# Nanobody substitutions against an endonuclease

Target, endonuclease: MTRINTIDPSLLLNEHLIAELRELPRIPNAVLSGKAKINLSKIPAVYTLGTGHVTFFYNKLGYLRDRHVALRAEYLTRNGKEYMDGAYEDFDLSPLSNSLFHRHLCADWQPTPESVKINVERIRERFELRKRAYRFGTEIINDEAAWDTYYEKLKEKYDFL

Starting nanobody, numbered sequentially along the chain: QVQLQESGGGTVQPGGSLKLSCSAAPETYRRIAMAGWFRQAPGQEREFVAGINRVDGSTYYADSVKGRFTISRDNAMNAVYLQMNSVKAEDTAVYYCAADIPRSPSKPYDVDSYWGQGTQVTVSS

The two are predicted to dock like this:
Amino acid sequence: MTRINTIDPSLLLNEHLIAELRELPRIPNAVLSGKAKINLSKIPAVYTLGTGHVTFFYNKLGYLRDRHVALRAEYLTRNGKEYMDGAYEDFDLSPLSNSLFHRHLCADWQPTPESVKINVERIRERFELRKRAYRFGTEIINDEAAWDTYYEKLKEKYDFL
Amino acid sequence: QVQLQESGGGTVQPGGSLKLSCSAAPETYRRIAMAGWFRQAPGQEREFVAGINRVDGSTYYADSVKGRFTISRDNAMNAVYLQMNSVKAEDTAVYYCAADIPRSPSKPYDVDSYWGQGTQVTVSS
């Protein structure tokens, strides 16, 4: 499953940071290889976690490139070494950006307050079900006090929470 | 050798209609992945107008022309068309046919881009 988070990489839980580093490149790679079938009229207008999640990003590849750079930088900050020891290369958008008809796929995007709320609510829901303990850096989020501490950091970044 | 042959430009009254055509030799045409139209008014940058996927026929338009212009293709005639209806003074421009052609079949997004010579469309009373 491929999932793009909208929370700032510095505030991602450890498991989500690593999962997104693994999963994010699947979207631009599917477009660049020609495996993705691009239908502009079917690209959703709004970010969701369900149907249309991947296709929502088919025309926001510039955002995905920039986010991937930020995810790698955050991994380096937390771990003192590059993800996969630097063996992992960023994807190259130049084949699309050089095309007259495909350069519009390389657009930027900014996460909306609604998209951030969706991801925060999902983390809270999973925490309430107590399916697993989450980590933020070296901190374990396994009870309400730990959750409240983490949530206060989210509120410092996002004033709409 | 890739050559795009444009035709159909001219003078038209506001509210009127005009149809532009763009064709290529059969061996060139079947290599086209995307084709369409751009336009350039004096003192302006060249802007996207409409595009079509040659294979599946899906279309897309600049917001300024949606509902007024229709792009189509006829694979039997090796041609792409732009039907311009309800034209306005701001549609006055040189219109360029353009095409993206993959450098090889195995690299569909690794394209070279080609332009027609342009055809003038003038909307005037």

Every structure and change in binding described here is computed, not measured.

## The binder's CDR1 and CDR3 loops

Would ordering M34Y/D100E give a better binder than the starting design? The binder's Met34, in CDR1, and Asp100, in CDR3, both rest against target Phe101, and Asp100 also hydrogen-bonds to target Ser99.

Prediction: Yes, a better binder, and this mutant becomes the baseline. Tyr34 reaches target His102 as well as Phe101. Glu100 keeps the aspartate's contacts, presses against target Ser99 and Leu100, and adds a hydrogen bond to the Leu100 backbone. Elsewhere, binder Tyr109 gains contact with target Pro95, while binder Val111 loses target Ser99. The broader ring and the longer acidic side chain may both help, but their contributions cannot be separated.

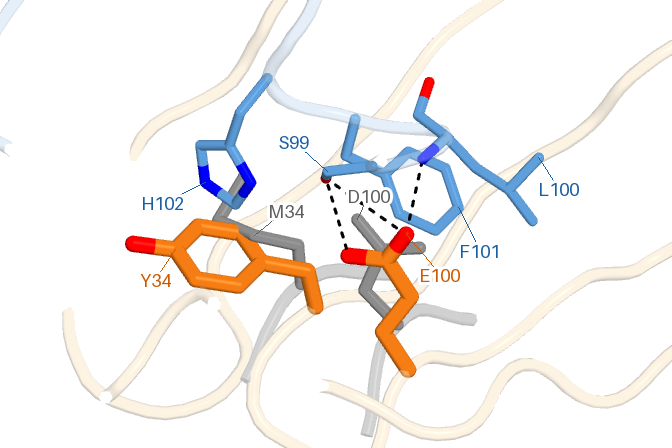
M34Y/D100E is shown with old side chains in gray, new ones in orange, and target Ser99, Leu100, Phe101 and His102 in blue. These views use one predicted model apiece and draw its polar contacts as dashes; the discussion ignores those that don't recur across predictions.

Is Y109Q a gain-of-affinity substitution? The binder's Tyr109, in CDR3, lies against target Val31, Leu32, Pro95, Leu96 and His102.

Prediction: No, it reduces modelled affinity. Glutamine only grazes those residues and target Gly34. The patch is largely hydrophobic, and a flexible polar side chain probably covers it less well than a flat ring.

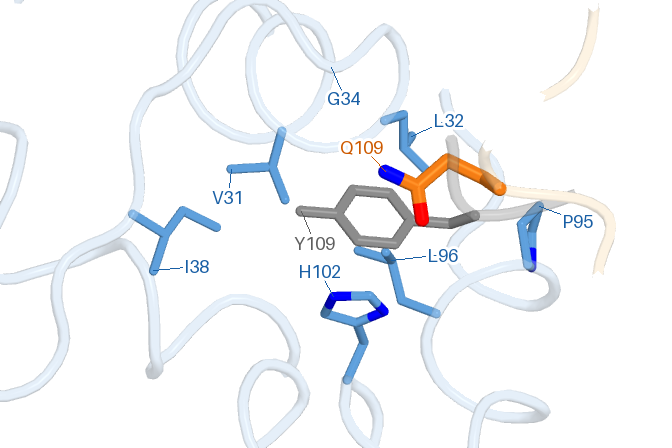
Y109Q is shown with target Val31, Leu32, Gly34, Ile38, Pro95, Leu96 and His102.

What happens to binding in the E100Y mutant? The binder's Glu100 touches target Ser99, Leu100 and Phe101, with hydrogen bonds to Ser99 and the Leu100 backbone.

Prediction: It likely goes down sharply. The mutant cannot be placed on the target with confidence, so its contacts are unknown. A bulky, rigid ring may be unable to fit where the slender glutamate makes its hydrogen bonds.

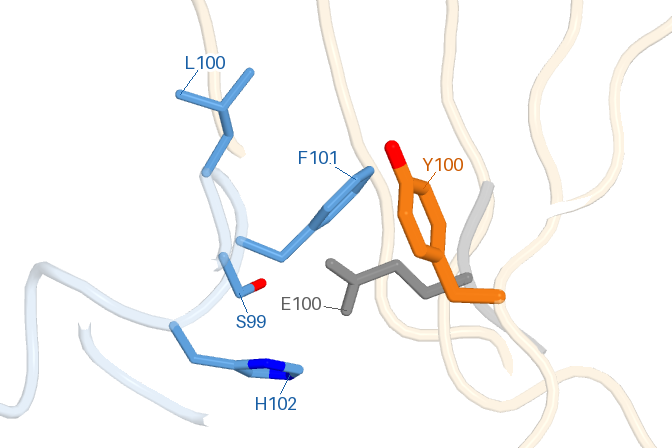
E100Y appears beside target Ser99, Leu100, Phe101 and His102.

Does A98G/E100Y reduce binding to the target? In the binder's CDR3, Ala98 only brushes target Leu100 and Phe101, while Glu100 hydrogen-bonds to the same target loop.

Prediction: Yes, it greatly reduces expected binding, and no reliable bound structure emerges. E100Y causes a large predicted loss alone, and removing the alanine's methyl group does not rescue it. The effect of A98G by itself is unknown.

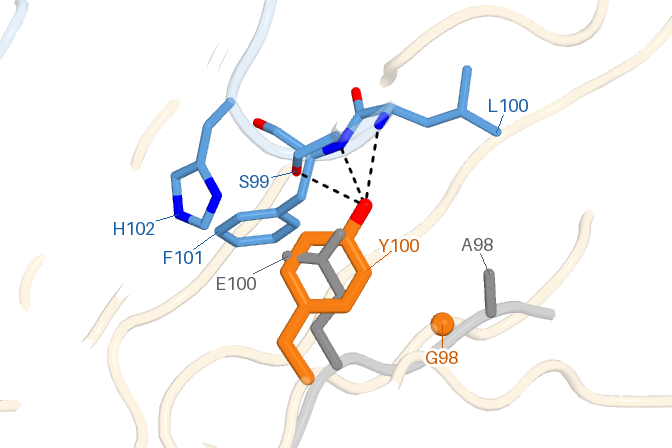
A98G/E100Y is drawn with target Ser99, Leu100, Phe101 and His102.

Should Y109F be avoided? It removes the hydroxyl from binder Tyr109, which meets target Val31, Leu32, Pro95, Leu96 and His102.

Prediction: Not necessarily; it is about neutral, and the baseline keeps tyrosine. Phenylalanine retains all of those contacts except Val31. This suggests that the ring does most of the work at this position.

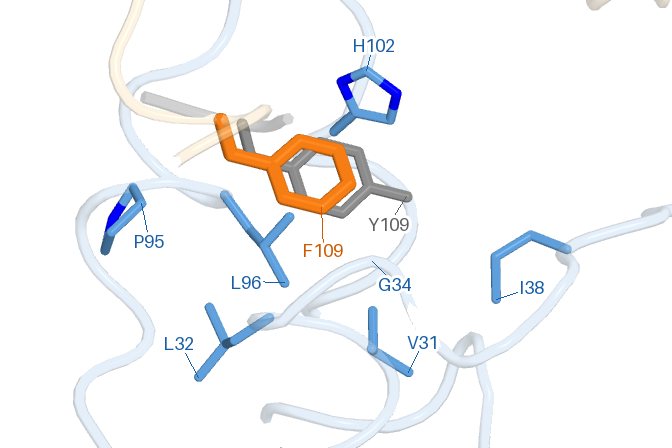
Y109F appears among target Val31, Leu32, Gly34, Ile38, Pro95, Leu96 and His102.

Would ordering Y34R give a better binder than the baseline? The binder's Tyr34 sits against target Phe101 and His102.

Prediction: No, a worse binder. Arginine touches both residues and even adds a hydrogen bond to His102. That bond apparently does not make up for losing the aromatic ring, perhaps because a long, charged side chain is costly to immobilize and shield from water.

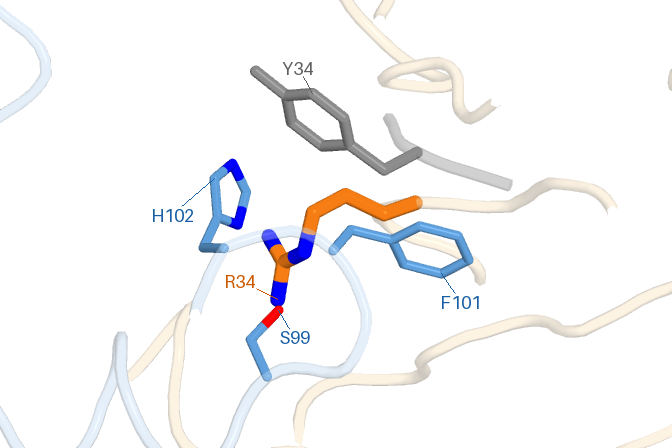
Y34R is shown beside target Ser99, Phe101 and His102.

Is Y34L a gain-of-affinity substitution? It puts a branched aliphatic side chain where binder Tyr34 meets target Phe101 and His102.

Prediction: No, computed affinity falls. Leucine contacts the same residues, so no lost partner explains the result. Hydrophobicity alone seems insufficient, and the target's rings may pair better with a broad aromatic face.

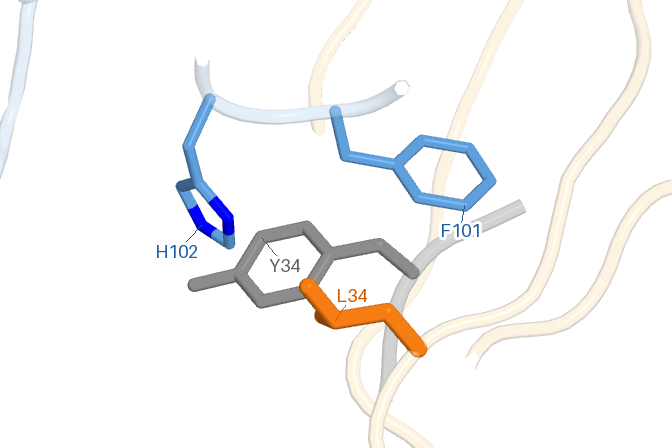
Y34L is drawn with target Phe101 and His102.

What happens to binding in the Y34H mutant? A smaller, more polar ring replaces binder Tyr34, which leans on target Phe101 and His102.

Prediction: It likely goes down. Like arginine, histidine keeps both contacts and gains a hydrogen bond to His102. Taken with arginine and leucine, it suggests that the size and shape of tyrosine matter more here than an extra hydrogen bond.

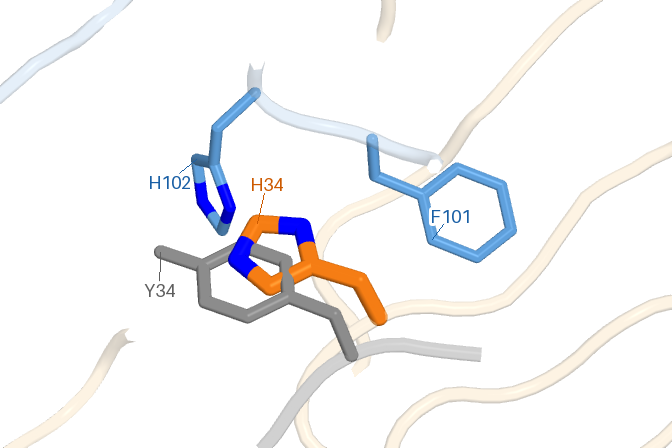
Y34H appears next to target Phe101 and His102.

Does Y34I/E100V reduce binding to the target? Binder Tyr34 contacts target Phe101 and His102, and binder Glu100 hydrogen-bonds to target Ser99 and the Leu100 backbone.

Prediction: Yes, by a large margin, and the modelled complex is too uncertain to assign contacts. Losing both the aromatic ring and the hydrogen-bonding carboxylate is a plausible cause, though each substitution's share is unknown.

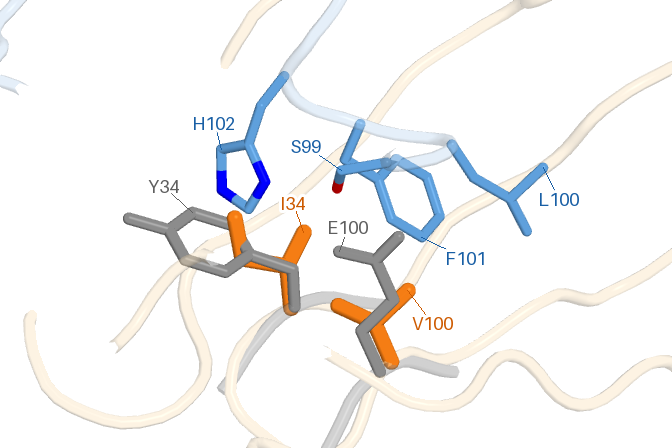
Y34I/E100V is shown with target Ser99, Leu100, Phe101 and His102.

Should Y109S be avoided? It places a small polar residue where binder Tyr109 spans target Val31, Leu32, Pro95, Leu96 and His102.

Prediction: Yes, expected binding drops. Serine makes only a faint contact with Pro95. It has a hydroxyl, as tyrosine does, but is probably too short to cover the hydrophobic patch.

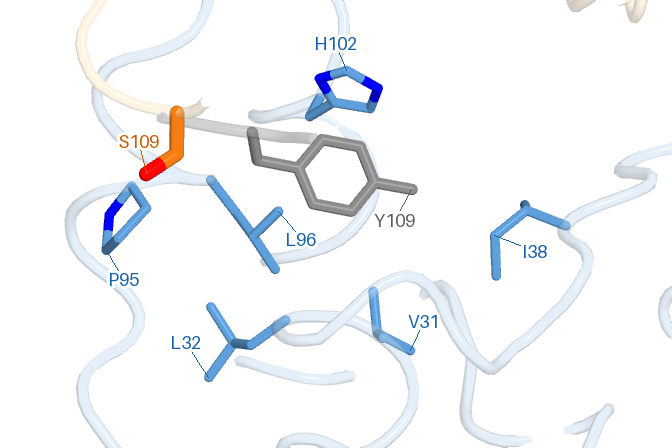
Y109S is drawn among target Val31, Leu32, Ile38, Pro95, Leu96 and His102.

Would ordering E100F/Y109A give a better binder than the baseline? Binder Glu100 lies along target Ser99, Leu100 and Phe101, while binder Tyr109 covers the patch around target Leu32 and Leu96.

Prediction: No, a far worse binder, with no dependable placement on the target. Phenylalanine cannot make glutamate's side-chain hydrogen bonds, and alanine offers little surface for packing. The earlier single substitutions suggest that both changes could contribute.

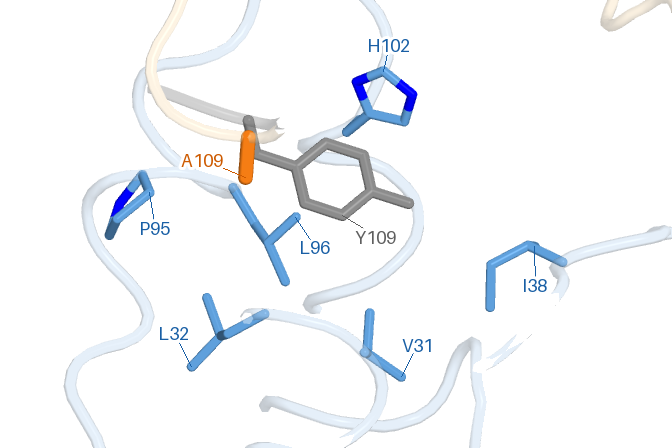
Y109A is shown with the mutant laid onto the baseline's pose, beside target Val31, Leu32, Ile38, Pro95, Leu96 and His102.

## CDR2 beside target Leu40 and His104

Is Y60H a gain-of-affinity substitution? The binder's Tyr60, in CDR2, rests on target Leu40 and His104 in the baseline.

Prediction: Yes, modelled affinity improves, and Y60H joins M34Y/D100E in the baseline. Histidine keeps both contacts and adds a hydrogen bond to His104. Its ring nitrogens can donate or accept such a bond, so it probably supplies a well-placed polar partner while preserving the packing.

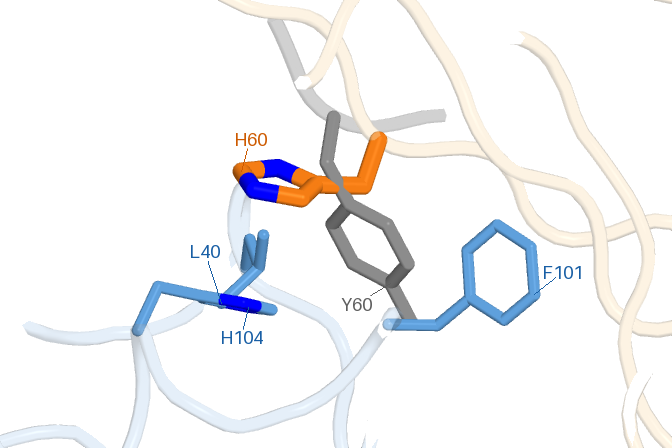
Y60H appears with target Leu40, Phe101 and His104.

## CDR3 around the target's Ser99 to His102 loop

What happens to binding in the E100V/S113R mutant? Binder Glu100 hydrogen-bonds to target Ser99 and the Leu100 backbone, and binder Ser113, also in CDR3, touches Leu100.

Prediction: It likely falls steeply, and no trustworthy bound arrangement is found. Valine removes the carboxylate, and arginine may crowd target Leu100. Neither is tested alone, but the result matches the other mutants that replace Glu100.

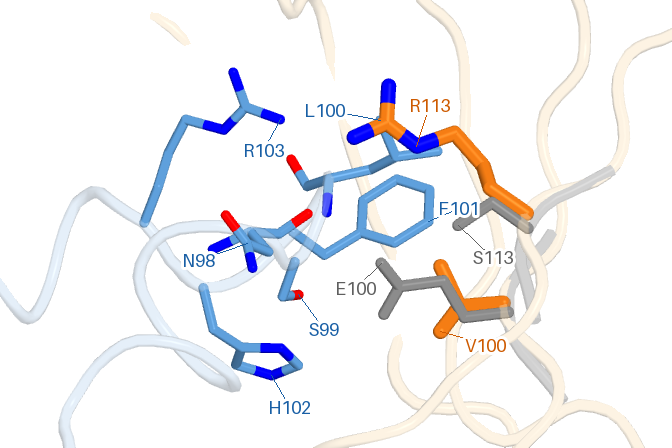
E100V/S113R is laid onto the baseline's pose, with target Asn98, Ser99, Leu100, Phe101, His102 and Arg103.

Does Y109F reduce binding now that the baseline carries His60? Here binder Tyr109 contacts target Leu32, Pro95, Leu96 and His102.

Prediction: No, computed binding holds at about the same level. Phenylalanine keeps all of these contacts, again suggesting that the hydroxyl is dispensable. Tyrosine stays in the baseline.

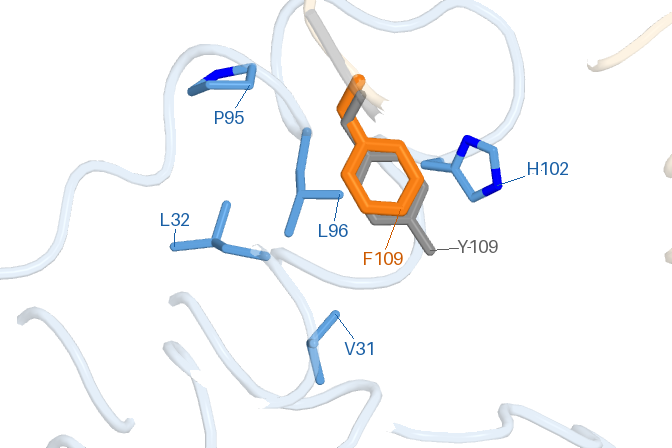
Y109F is drawn with target Val31, Leu32, Pro95, Leu96 and His102.

Should A98F be avoided? The binder's Ala98 makes only glancing contact with target Leu100 and Phe101.

Prediction: Yes, expected binding drops severely, and the position of the bound mutant is unresolved. Light contact need not mean spare room: a phenyl ring here may occupy space that target Leu100 and Phe101 need, or disturb the binder's own packing.

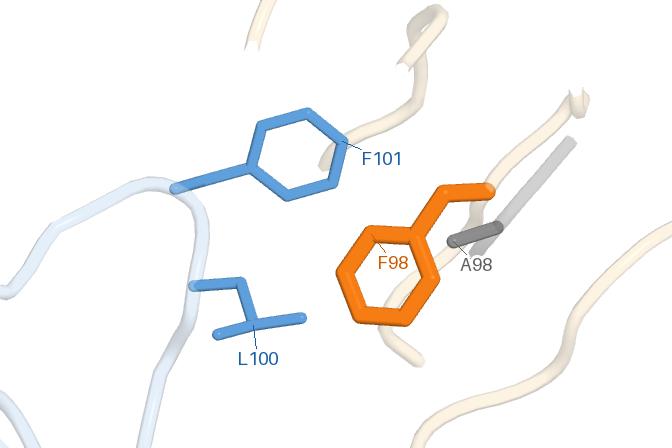
A98F is shown beside target Leu100 and Phe101.

Would ordering V111F give a better binder than the baseline? The binder's Val111, in CDR3, currently has no consistent contact with the target.

Prediction: Yes, a better binder, and V111F is carried forward. Phenylalanine settles against target Ser99 and His102. The larger side chain probably bridges a gap that valine leaves open, adding packing on a target loop that binder Tyr34 and Glu100 already engage.

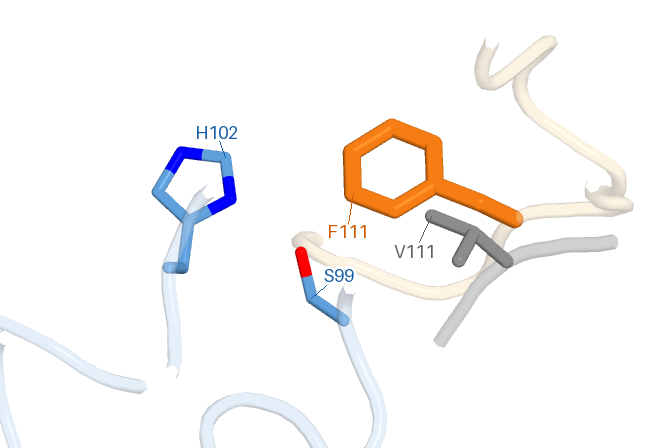
V111F appears with target Ser99 and His102.

## CDR2 and CDR3 outside the contact surface

Is V55I/K107H a gain-of-affinity pair of substitutions? Neither binder Val55, in CDR2, nor binder Lys107, in CDR3, stays in contact with the target.

Prediction: No, modelled affinity is essentially unchanged, and the baseline stands. Neither new side chain forms a lasting contact, which probably explains the lack of effect.

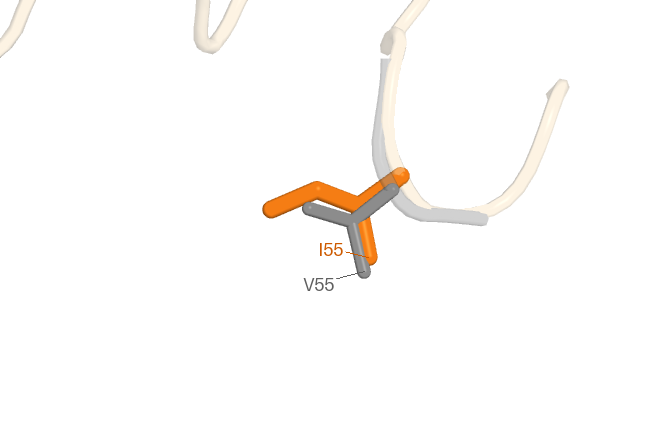
V55I is shown with no target residue near enough to draw.

What happens to binding with V55I alone? It slightly enlarges binder Val55, which has no regular partner on the target.

Prediction: It likely stays put, and valine is retained. Isoleucine does not engage the target either, so one extra carbon seems to make little difference this far from it.

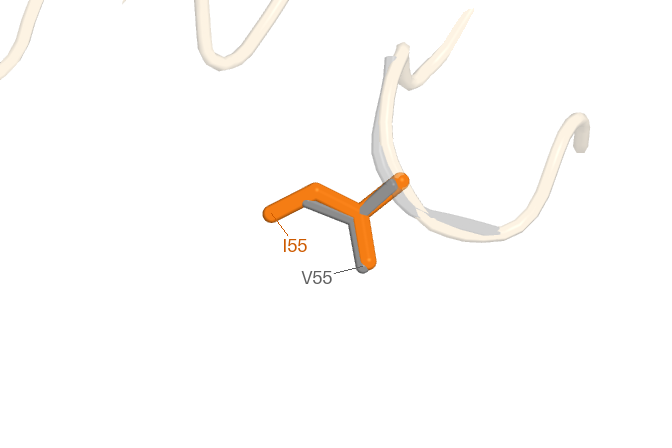
V55I appears in close-up, with no target residue within drawing range.

## The whole interface

The best design carries M34Y/Y60H/D100E/V111F. It is predicted to bind far better than the starting nanobody, and its interface is modelled with moderate confidence.

Final sequence: QVQLQESGGGTVQPGGSLKLSCSAAPETYRRIAYAGWFRQAPGQEREFVAGINRVDGSTHYADSVKGRFTISRDNAMNAVYLQMNSVKAEDTAVYYCAAEIPRSPSKPYDFDSYWGQGTQVTVSS

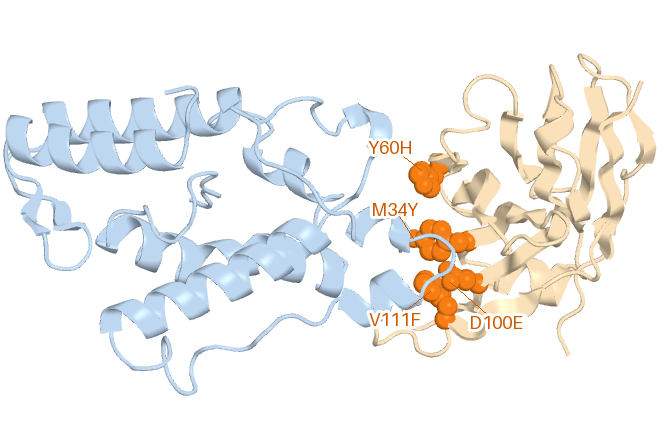
The whole final complex shows the target in pale blue, the binder in pale orange, and the M34Y/Y60H/D100E/V111F side chains as orange spheres.

What does this target want from a binder? The predictions favor one that surrounds the target loop from Ser99 to His102 with aromatic side chains and a well-placed carboxylate. Glutamate at binder position 100 hydrogen-bonds to target Ser99 and the Leu100 backbone. Tyrosine at binder position 34 covers target Phe101 and His102, and phenylalanine at binder position 111 adds packing on Ser99 and His102. The binder's Phe38, Phe48, Ser113 and Trp115 complete the surface around target Leu100 and Phe101, although none is varied alone.

Beside that loop, the predictions favor histidine at binder position 60, which touches target Leu40 and hydrogen-bonds to target His104. At binder position 109, either tyrosine or phenylalanine suits the hydrophobic patch of target Leu32, Pro95 and Leu96.

On the binder, the predictions argue against replacing Glu100 with aromatic or hydrophobic residues, though only tyrosine is tested alone there. They also disfavor a bulky ring at position 98, glutamine or serine at 109, and arginine, leucine or histidine at 34. An added hydrogen bond does not guarantee a predicted gain, since it accompanies an improvement at position 60 but losses at position 34, where the fit of the tyrosine ring appears to matter more.